# Nanobody variants against a bacterial oxidative damage protection protein

Target, bacterial oxidative damage protection protein: MADISCTRCGQTREGFERPPFPGAIGARIVGEICKDCWGQWLKQQTMLINHYGLNVMDPQARTFLTRNMDAFLFKAGQNEDVDTSKQGTINW

Starting nanobody (numbered sequentially, not by an antibody scheme): QVQLQESGGGLVQAGGSLRLSCAASGYTDSIFLMAWYRQAPGKEREFVAAIYSYGSTFYADSVKGRFTISRDNAKNTVYLQMNSLKPEDTAVYYCAALTIEYDGEILYWGQGTQVTVSS

Predicted starting complex, target first:
């Protein structure tokens, strides 16, 4: 387990030795995201699933979550507005 | 590329408990989600529980509070602890694993294990 310079929070903190998520996003997480920031994404993921009533085994739900993961982890300097004050229904 | 082996099924009286296991082998590094489904005679296969490789868990409403999904990362094994079993839980239980490859998702299924809950 090695420390990394996390691109999201800017701190040198424990990162991942193996990707916590497969694919290109997972490979990027290993080099760029600390475990603390990953944990914050997991809280956000739970909120999105509950707010929109997502079934994680549904491919469309997973695509939505992966897009949100990418924005949350790698575009944190952007002011993405996930509107939790609105009743959420996603039309695919 | 991924093989799933369920175990732990059997006959149990209502109110009892049973623990299912699903061992994954083969190319397991790409698995990010494992799940349990079940199929009762004359019914469609239905979702029971899922767990991400990083630990987040999700359940069907019908089993919340009674079933617990967990995993042992070192063994690539997922468990379903089933408590307060009802005759309605009688079904073949299937393990599923979802991988993400470069150009798609692949869903793998186990052979199934029978759970029978007698009244």
């Amino acid at each position: 387990m090695a420390d990394i310079s996390c691109t999201r929070c800017g701190q040198t903190r424990e990162g991942f030795e193996r990707p916590p998520f497969p694919g290109a996003i997972g490979a990027r997480i290993v080099g760029e995201i600390c475990k603390d920031c990953w944990g914050q994404w997991l809280k956000q993921q739970t909120m999105l699933i509950n707010h929109y009533g997502l079934n994680v085994m549904d491919p469309q739900a997973r695509t939505f979550l992966t897009r949100n993961m990418d924005a949350f982890l790698f575009k944190a300097g952007q002011n993405e507005d996930v509107d939790t004050s609105k009743q959420g229904t996603i039309n695919w | 590329q991924v093989q799933l082996q369920e175990s732990g099924g059997g006959l149990v009286q209502a109110g009892g408990s049973l623990r299912l296991s699903c061992a994954a082998s083969g190319y397991t590094d790409s698995i990010f989600l494992m799940a349990w489904y079940r199929q009762a005679p004359g019914k469609e296969r239905e979702f029971v529980a899922a767990i991400y490789s990083y630990g987040s868990t999700f359940y069907a409403d019908s089993v919340k509070g009674r079933f617990t999904i967990s995993r042992d990362n070192a063994k690539n094994t997922v468990y379903l602890q089933m408590n307060s079993l009802k005759p309605e839980d009688t079904a073949v239980y299937y393990c599923a694993a979802l991988t993400i490859e470069y150009d798609g998702e692949i869903l793998y299924w186990g052979q199934g294990t029978q759970v029978t809950v007698s009244s």

All structures and binding outcomes here are computed predictions, with no affinity measurements behind them.

## 1. L33V

The binder's L33, in CDR1, rests against the target's V56 and M57. What happens when it is shortened to valine?

Predicted binding is reduced, and the starting design remains the parent, the best design so far and the base for the next swap. The model finds no reliable pose for the variant. Valine may be too short to cover both target residues.

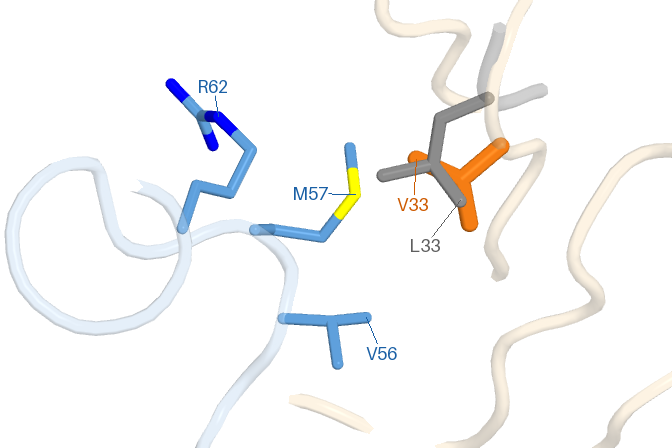
L33V beside target V56, M57 and R62, with the old side chain in gray, the new one in orange and target residues in blue. Throughout, dashed lines are the polar contacts of just the one model drawn; the text counts only contacts that most of the models share.

## 2. Y54R+L98F

In CDR2, Y54 lies against target W38 and L42 and hydrogen-bonds to Q45, while L98 in CDR3 touches target R62. How do arginine and phenylalanine fare in their places?

The pair is disfavored by the calculation. The complex is too uncertain to read contacts from. A charge may suit the nonpolar W38 and L42 poorly, but either swap could be responsible.

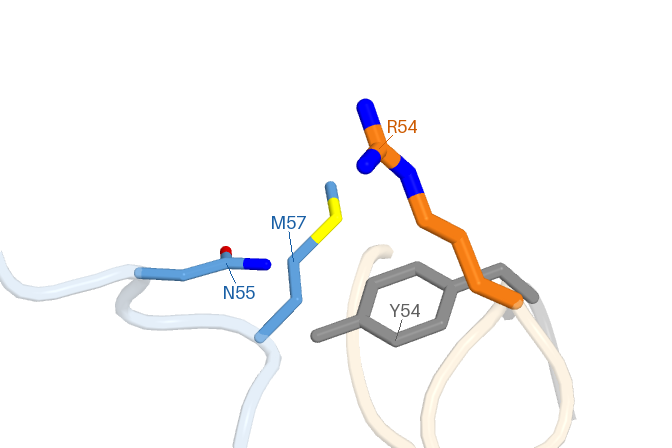
Y54R near target N55 and M57, with the old binder laid onto the new pose.

## 3. L33Y

Can tyrosine take over the contacts that binder L33 makes with target V56 and M57?

This variant is less likely to bind, by the model, and has no dependable placement. Since both a smaller and a larger residue do worse, the site probably suits leucine's size and shape.

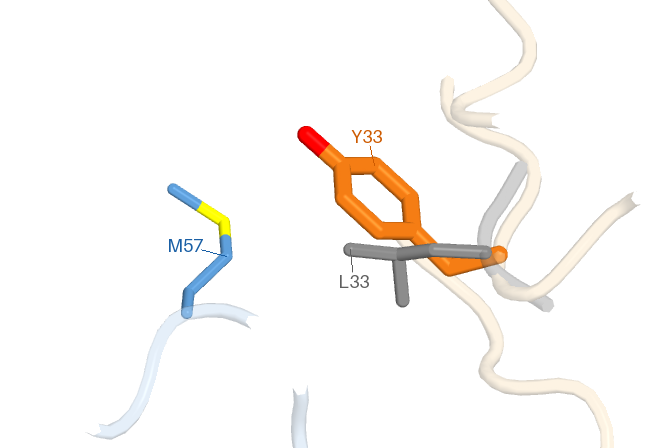
L33Y near target M57, with the old binder overlaid on the new pose.

## 4. I100Y

I100, in the binder's CDR3, touches P22 in a target loop. What does tyrosine do here?

Predicted binding is greatly improved, and this variant becomes the parent. Y100 keeps the contact with P22 and also reaches target G23. Aromatic rings often stack well on proline, and glycine leaves the backbone accessible, so the broad ring likely covers this loop better than isoleucine can.

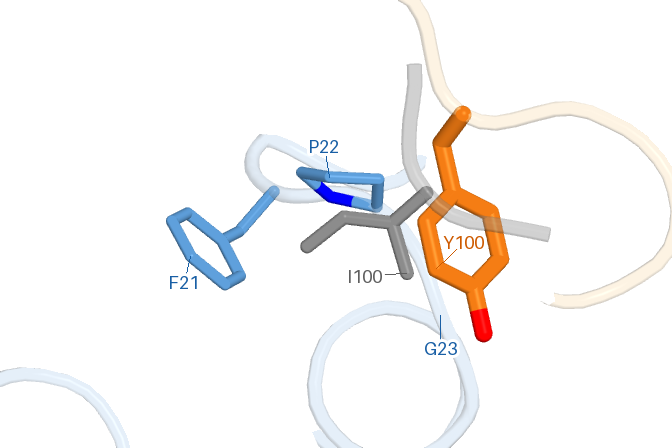
I100Y with target F21, P22 and G23.

## 5. F58I

The ring of F58, in CDR2, meets target I49 and V56. Is isoleucine, also hydrophobic, a suitable replacement?

The variant is expected to be a much weaker binder and is set aside. No trustworthy pose emerges. Hydrophobicity alone seems insufficient, perhaps because a short, branched side chain lacks the ring's reach and flat face.

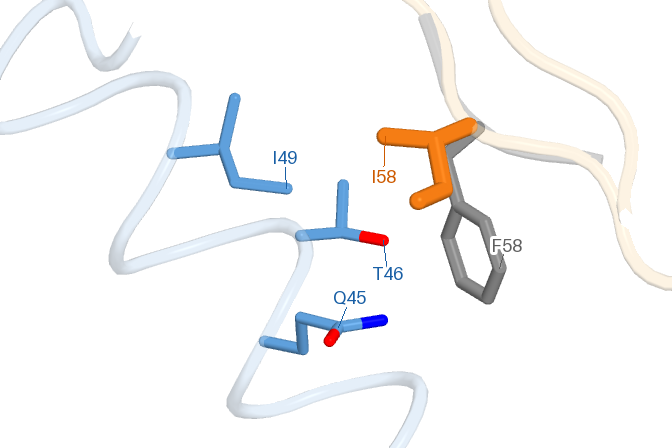
F58I near target Q45, T46 and I49, with the old binder superimposed on the new pose.

## 6. Y54M+Y100I

Binder Y54 engages target W38, L42 and Q45, and binder Y100 covers target P22 and G23. What follows when methionine and isoleucine replace them?

The calculation strongly disfavors the pair and cannot place the binder with confidence. Y100I undoes the large gain of step 4, which may be explanation enough. The separate effect of Y54M is unknown.

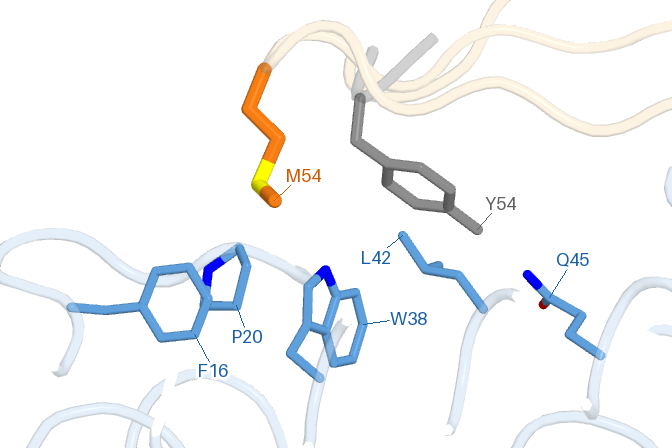
Y54M among target F16, P20, W38, L42 and Q45.

## 7. Y52L

Y52, in CDR2, leans on target V56. How does leucine compare?

Predicted binding is sharply reduced, so Y52 stays. The pose is uncertain, but leucine may fail to fill the space that the tyrosine ring occupies beside V56.

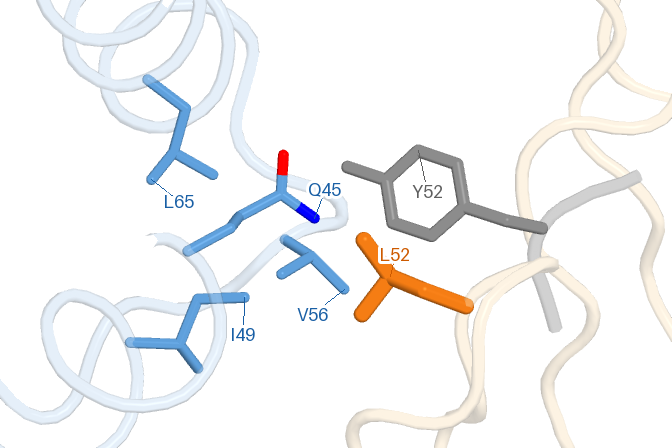
Y52L with target Q45, I49, V56 and L65.

## 8. F58Y

Binder F58 contacts target I49 and V56. What is the effect of adding a hydroxyl to its ring?

The swap is favored by the calculation and is carried forward. Y58 retains those contacts, lies against target T46, and hydrogen-bonds to Q45 and T46. The likely benefit is that the hydroxyl finds polar partners on the target helix while the ring keeps its packing.

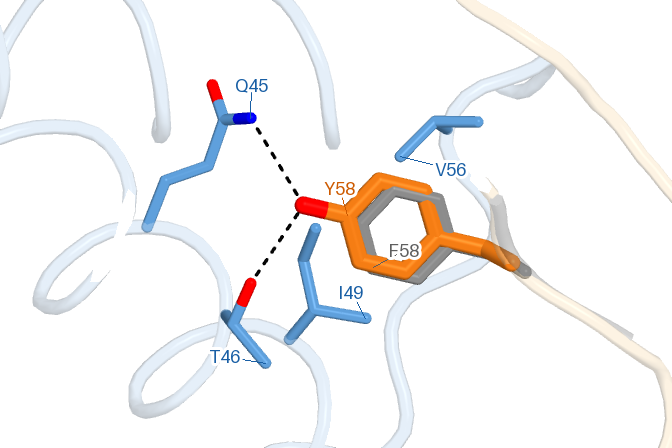
F58Y with target Q45, T46, I49 and V56.

## 9. M34S+G104E

Neither M34 in CDR1 nor G104 in CDR3 is in consistent contact with the target. Does changing them to serine and glutamate matter?

By the model, the variant is more likely to bind, and it becomes the parent. Neither new residue makes a lasting contact, so the contacts do not explain the gain. An effect on loop shape is possible, and neither swap can be credited alone.

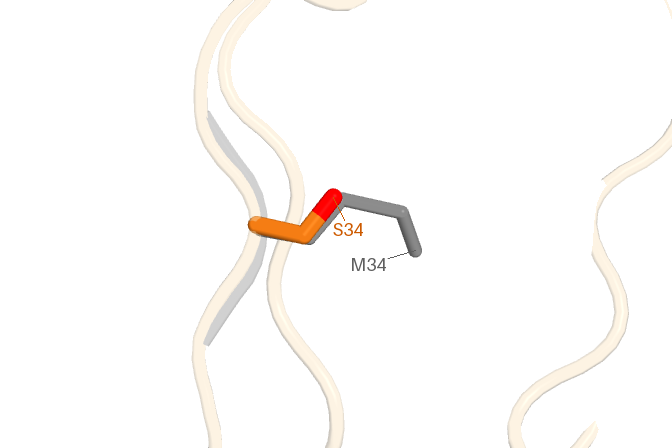
M34S, with no target residue near enough to be drawn.

## 10. Y52S+Y54G

Binder Y52 touches target V56, and binder Y54 meets target W38, L42 and Q45. What if serine and glycine stand in for these CDR2 rings?

A far weaker binder is expected, and the parent is kept. The model settles on no clear pose. Removing both rings probably strips away much of the loop's packing surface, and glycine may also loosen the backbone.

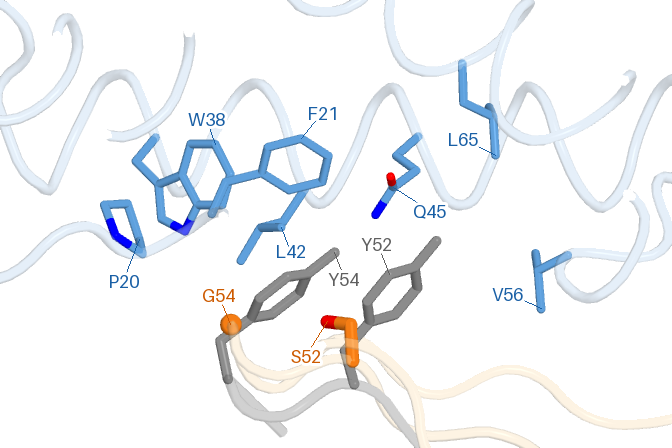
Y52S+Y54G with target residues including W38, L42, Q45 and V56.

## 11. L107F

L107, in CDR3, only grazes target M57. How does the larger phenylalanine perform?

Predicted binding is reduced, and leucine is retained. F107 does pack against M57, but binder L98 loses the contact it has with that methionine in the parent. The ring seems to displace a useful neighbor instead of adding to the interface.

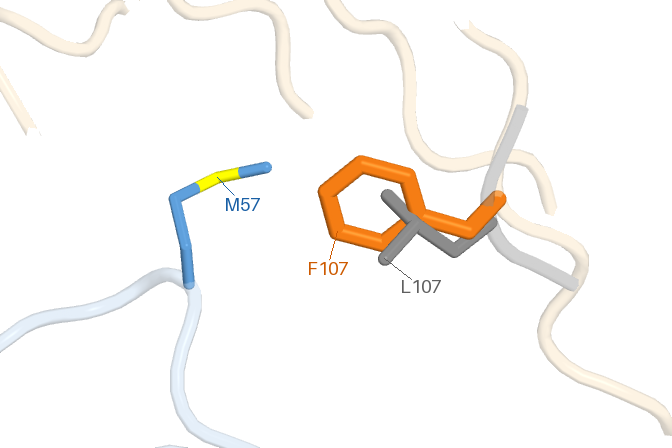
L107F beside target M57.

## 12. Y54L

Binder Y54 combines packing against target W38 and L42 with a hydrogen bond to Q45. Will leucine serve here?

The swap is heavily disfavored by the calculation, which gives no reliable pose. This step isolates position 54 and shows that it matters on its own. Leucine has neither ring nor hydroxyl, and the loss of either could account for the result.

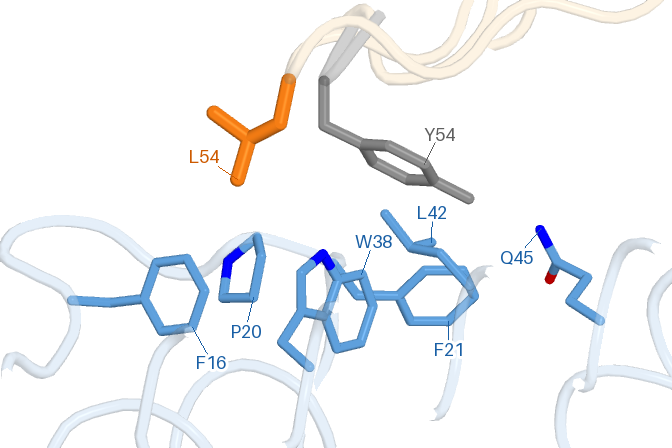
Y54L with target residues including W38, L42 and Q45.

## 13. F32I+E105Q

F32 in CDR1 rests on target P22 and R62, and E105 in CDR3 forms a salt bridge with the same arginine. What comes of swapping in isoleucine and glutamine?

The model makes this variant much less likely to bind and leaves its placement unresolved. Losing both a ring and a negative charge plausibly loosens the hold on R62, though the two effects cannot be separated.

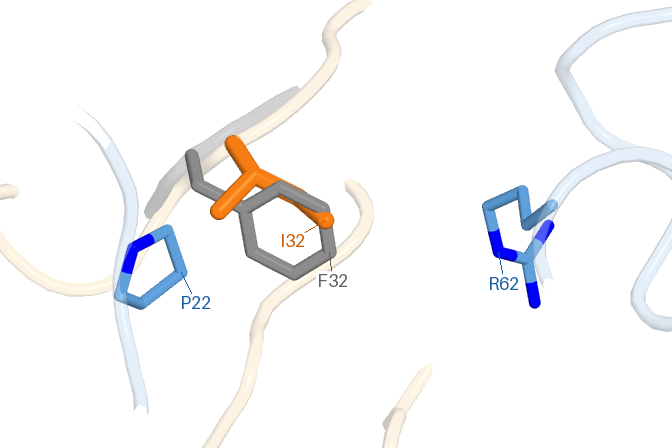
F32I with target P22 and R62.

## 14. Y58H

In the parent, Y58 hydrogen-bonds to target Q45 and T46 and lies against T46 and I49. Can histidine, another polar ring, do the same job?

A weaker binder is expected, so tyrosine stays. H58 touches target I49 and V56 but makes neither hydrogen bond. Its smaller ring apparently preserves some packing while falling short of the polar partners.

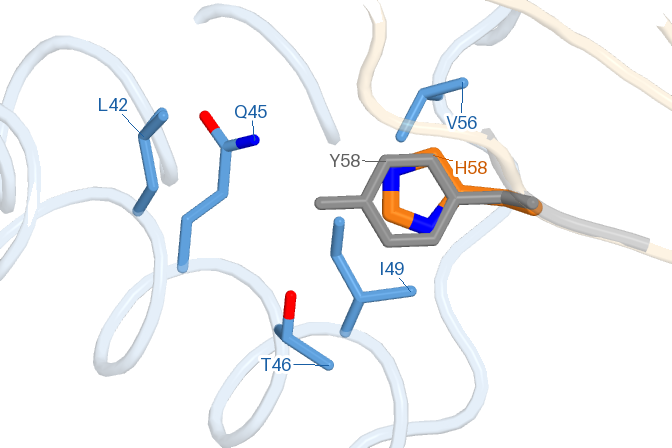
Y58H with target L42, Q45, T46, I49 and V56.

## 15. L33V

Binder L33 still contacts target V56 and M57, but the parent has changed since step 1. How does valine fare now?

Again predicted binding is reduced. This time the pose is readable: V33 keeps M57 and loses V56. That supports the idea that leucine's extra length is needed to span both.

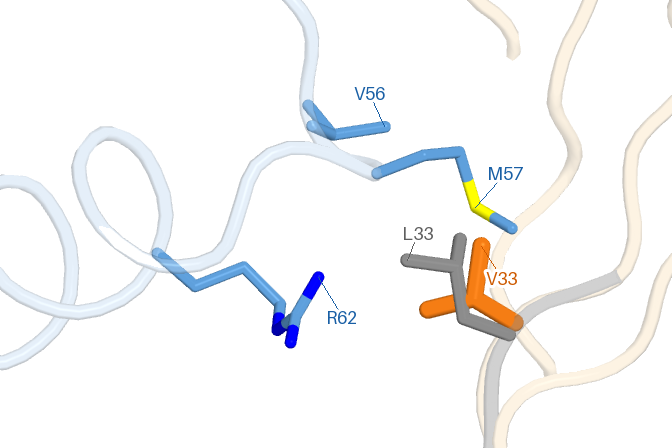
L33V with target V56, M57 and R62.

## 16. F32Y+Y52L

Binder F32 sits against target P22 and R62, and binder Y52 against target V56. What results from tyrosine at 32 together with leucine at 52?

The calculation disfavors the pair by a wide margin and yields no convincing complex. Y52L alone is very costly in step 7 and could explain this, so little can be concluded about F32Y.

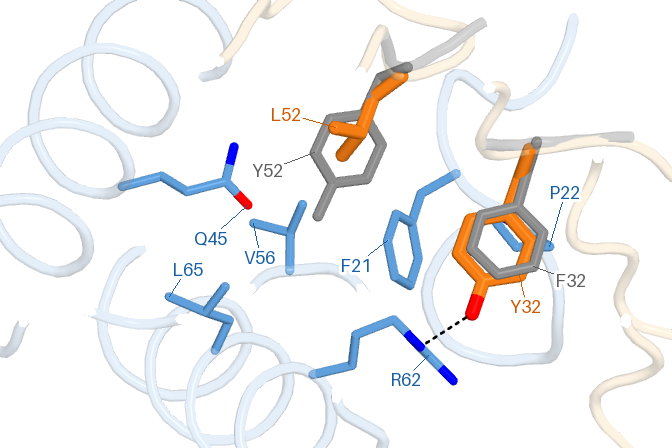
F32Y+Y52L with target residues including P22, V56 and R62.

## 17. Y58L

Binder Y58 packs against target T46 and I49 and hydrogen-bonds to Q45 and T46. What does leucine do in its place?

Predicted binding is greatly reduced. The binder shifts, and L58 touches target L42 instead. Framework residue Y37 gains packing with target N55 and hydrogen bonds to N55 and the V56 backbone. Meanwhile, binder L33, A35 and F47 lose their contacts with target V56, M57 and N55, respectively. The ring at 58 probably helps hold the binder in position, and the new contacts do not appear to compensate.

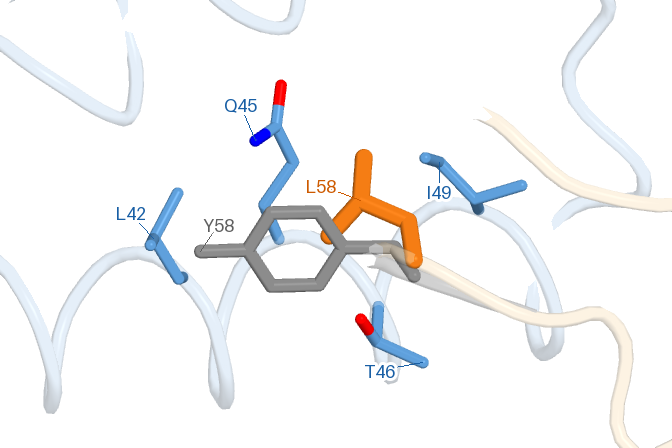
Y58L near target L42, Q45, T46 and I49, with the old binder laid onto the new pose.

## 18. E105R

Binder E105 forms a salt bridge with target R62. How does the design respond to arginine at 105?

It is far less likely to bind, by the model. R105 places a positive charge near R62, and binder L98 loses contact with target M57. Trading attraction for repulsion is the likely cause.

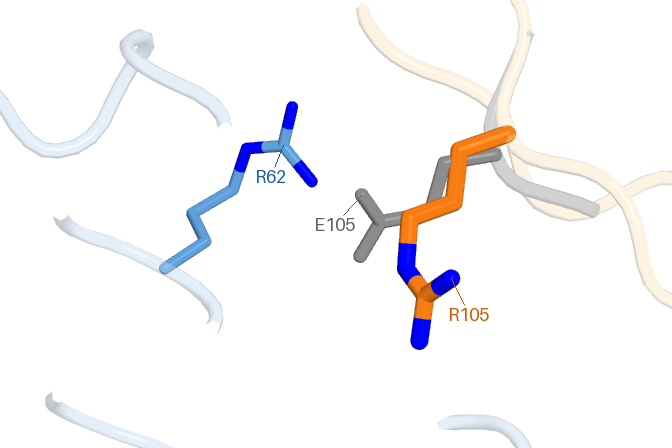
E105R beside target R62.

## 19. S56A+E105R

S56, in CDR2, just brushes target L42, while binder E105 pairs with target R62. What happens when alanine at 56 accompanies arginine at 105?

The variant is expected to be a much weaker binder, and the parent stands. No dependable pose is found. The charge reversal probably dominates, given step 18. S56A does not rescue it, and its own effect is unknown.

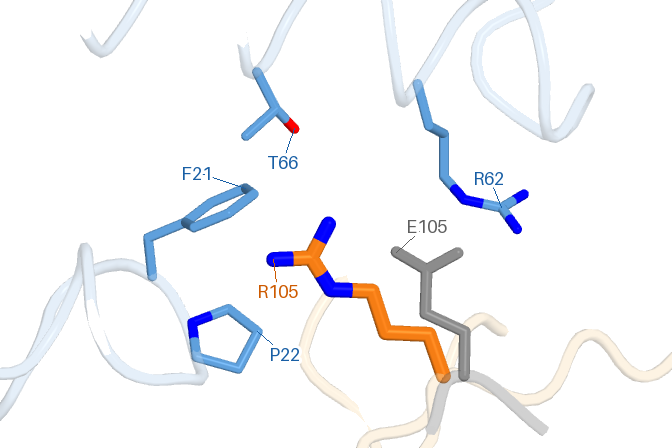
E105R with target F21, P22, R62 and T66.

## The best design and what the predictions favor

The best design is the parent made in step 9, which carries M34S+F58Y+I100Y+G104E. Its predicted binding is greatly improved over the start, and its interface is modelled with confidence.

Its sequence: QVQLQESGGGLVQAGGSLRLSCAASGYTDSIFLSAWYRQAPGKEREFVAAIYSYGSTYYADSVKGRFTISRDNAKNTVYLQMNSLKPEDTAVYYCAALTYEYDEEILYWGQGTQVTVSS

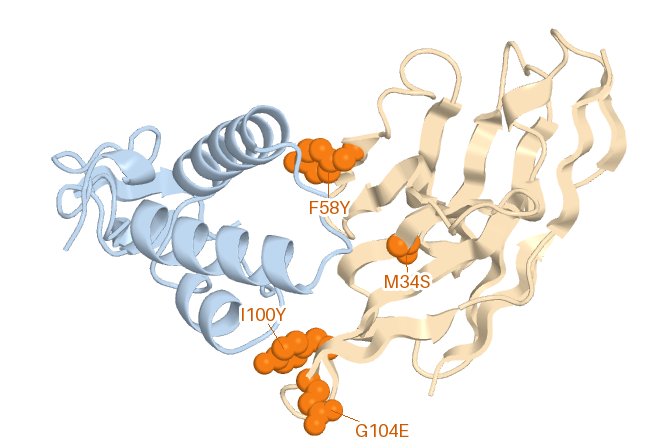
The whole final complex, with the target in pale blue, the binder in pale orange and the side chains that differ from the start as orange spheres.

The predictions favor aromatic side chains across much of this interface. Tyrosine at binder position 100 covers the target's P22 and G23 and gives the largest gain. Tyrosines at 54 and 58 meet the target helix spanning W38 to I49, each combining ring packing with hydrogen bonding. Tyrosine at 52 is also much preferred to leucine beside target V56.

Around target V56 and M57, the model favors a close fit over added bulk. Leucine is the preferred residue of those tried at binder positions 33 and 107, and binder A35, Y37, F47 and L98 complete the packing around M57. Target R62 is best served by a negative charge at binder 105, with F32 and L98 lying alongside. Binder S34 and E104 are favored as a pair, for reasons the contacts do not show.

The predictions argue against replacing the interface tyrosines with aliphatic or very small residues, resizing L33, enlarging L107, or putting a positive charge opposite the target's R62.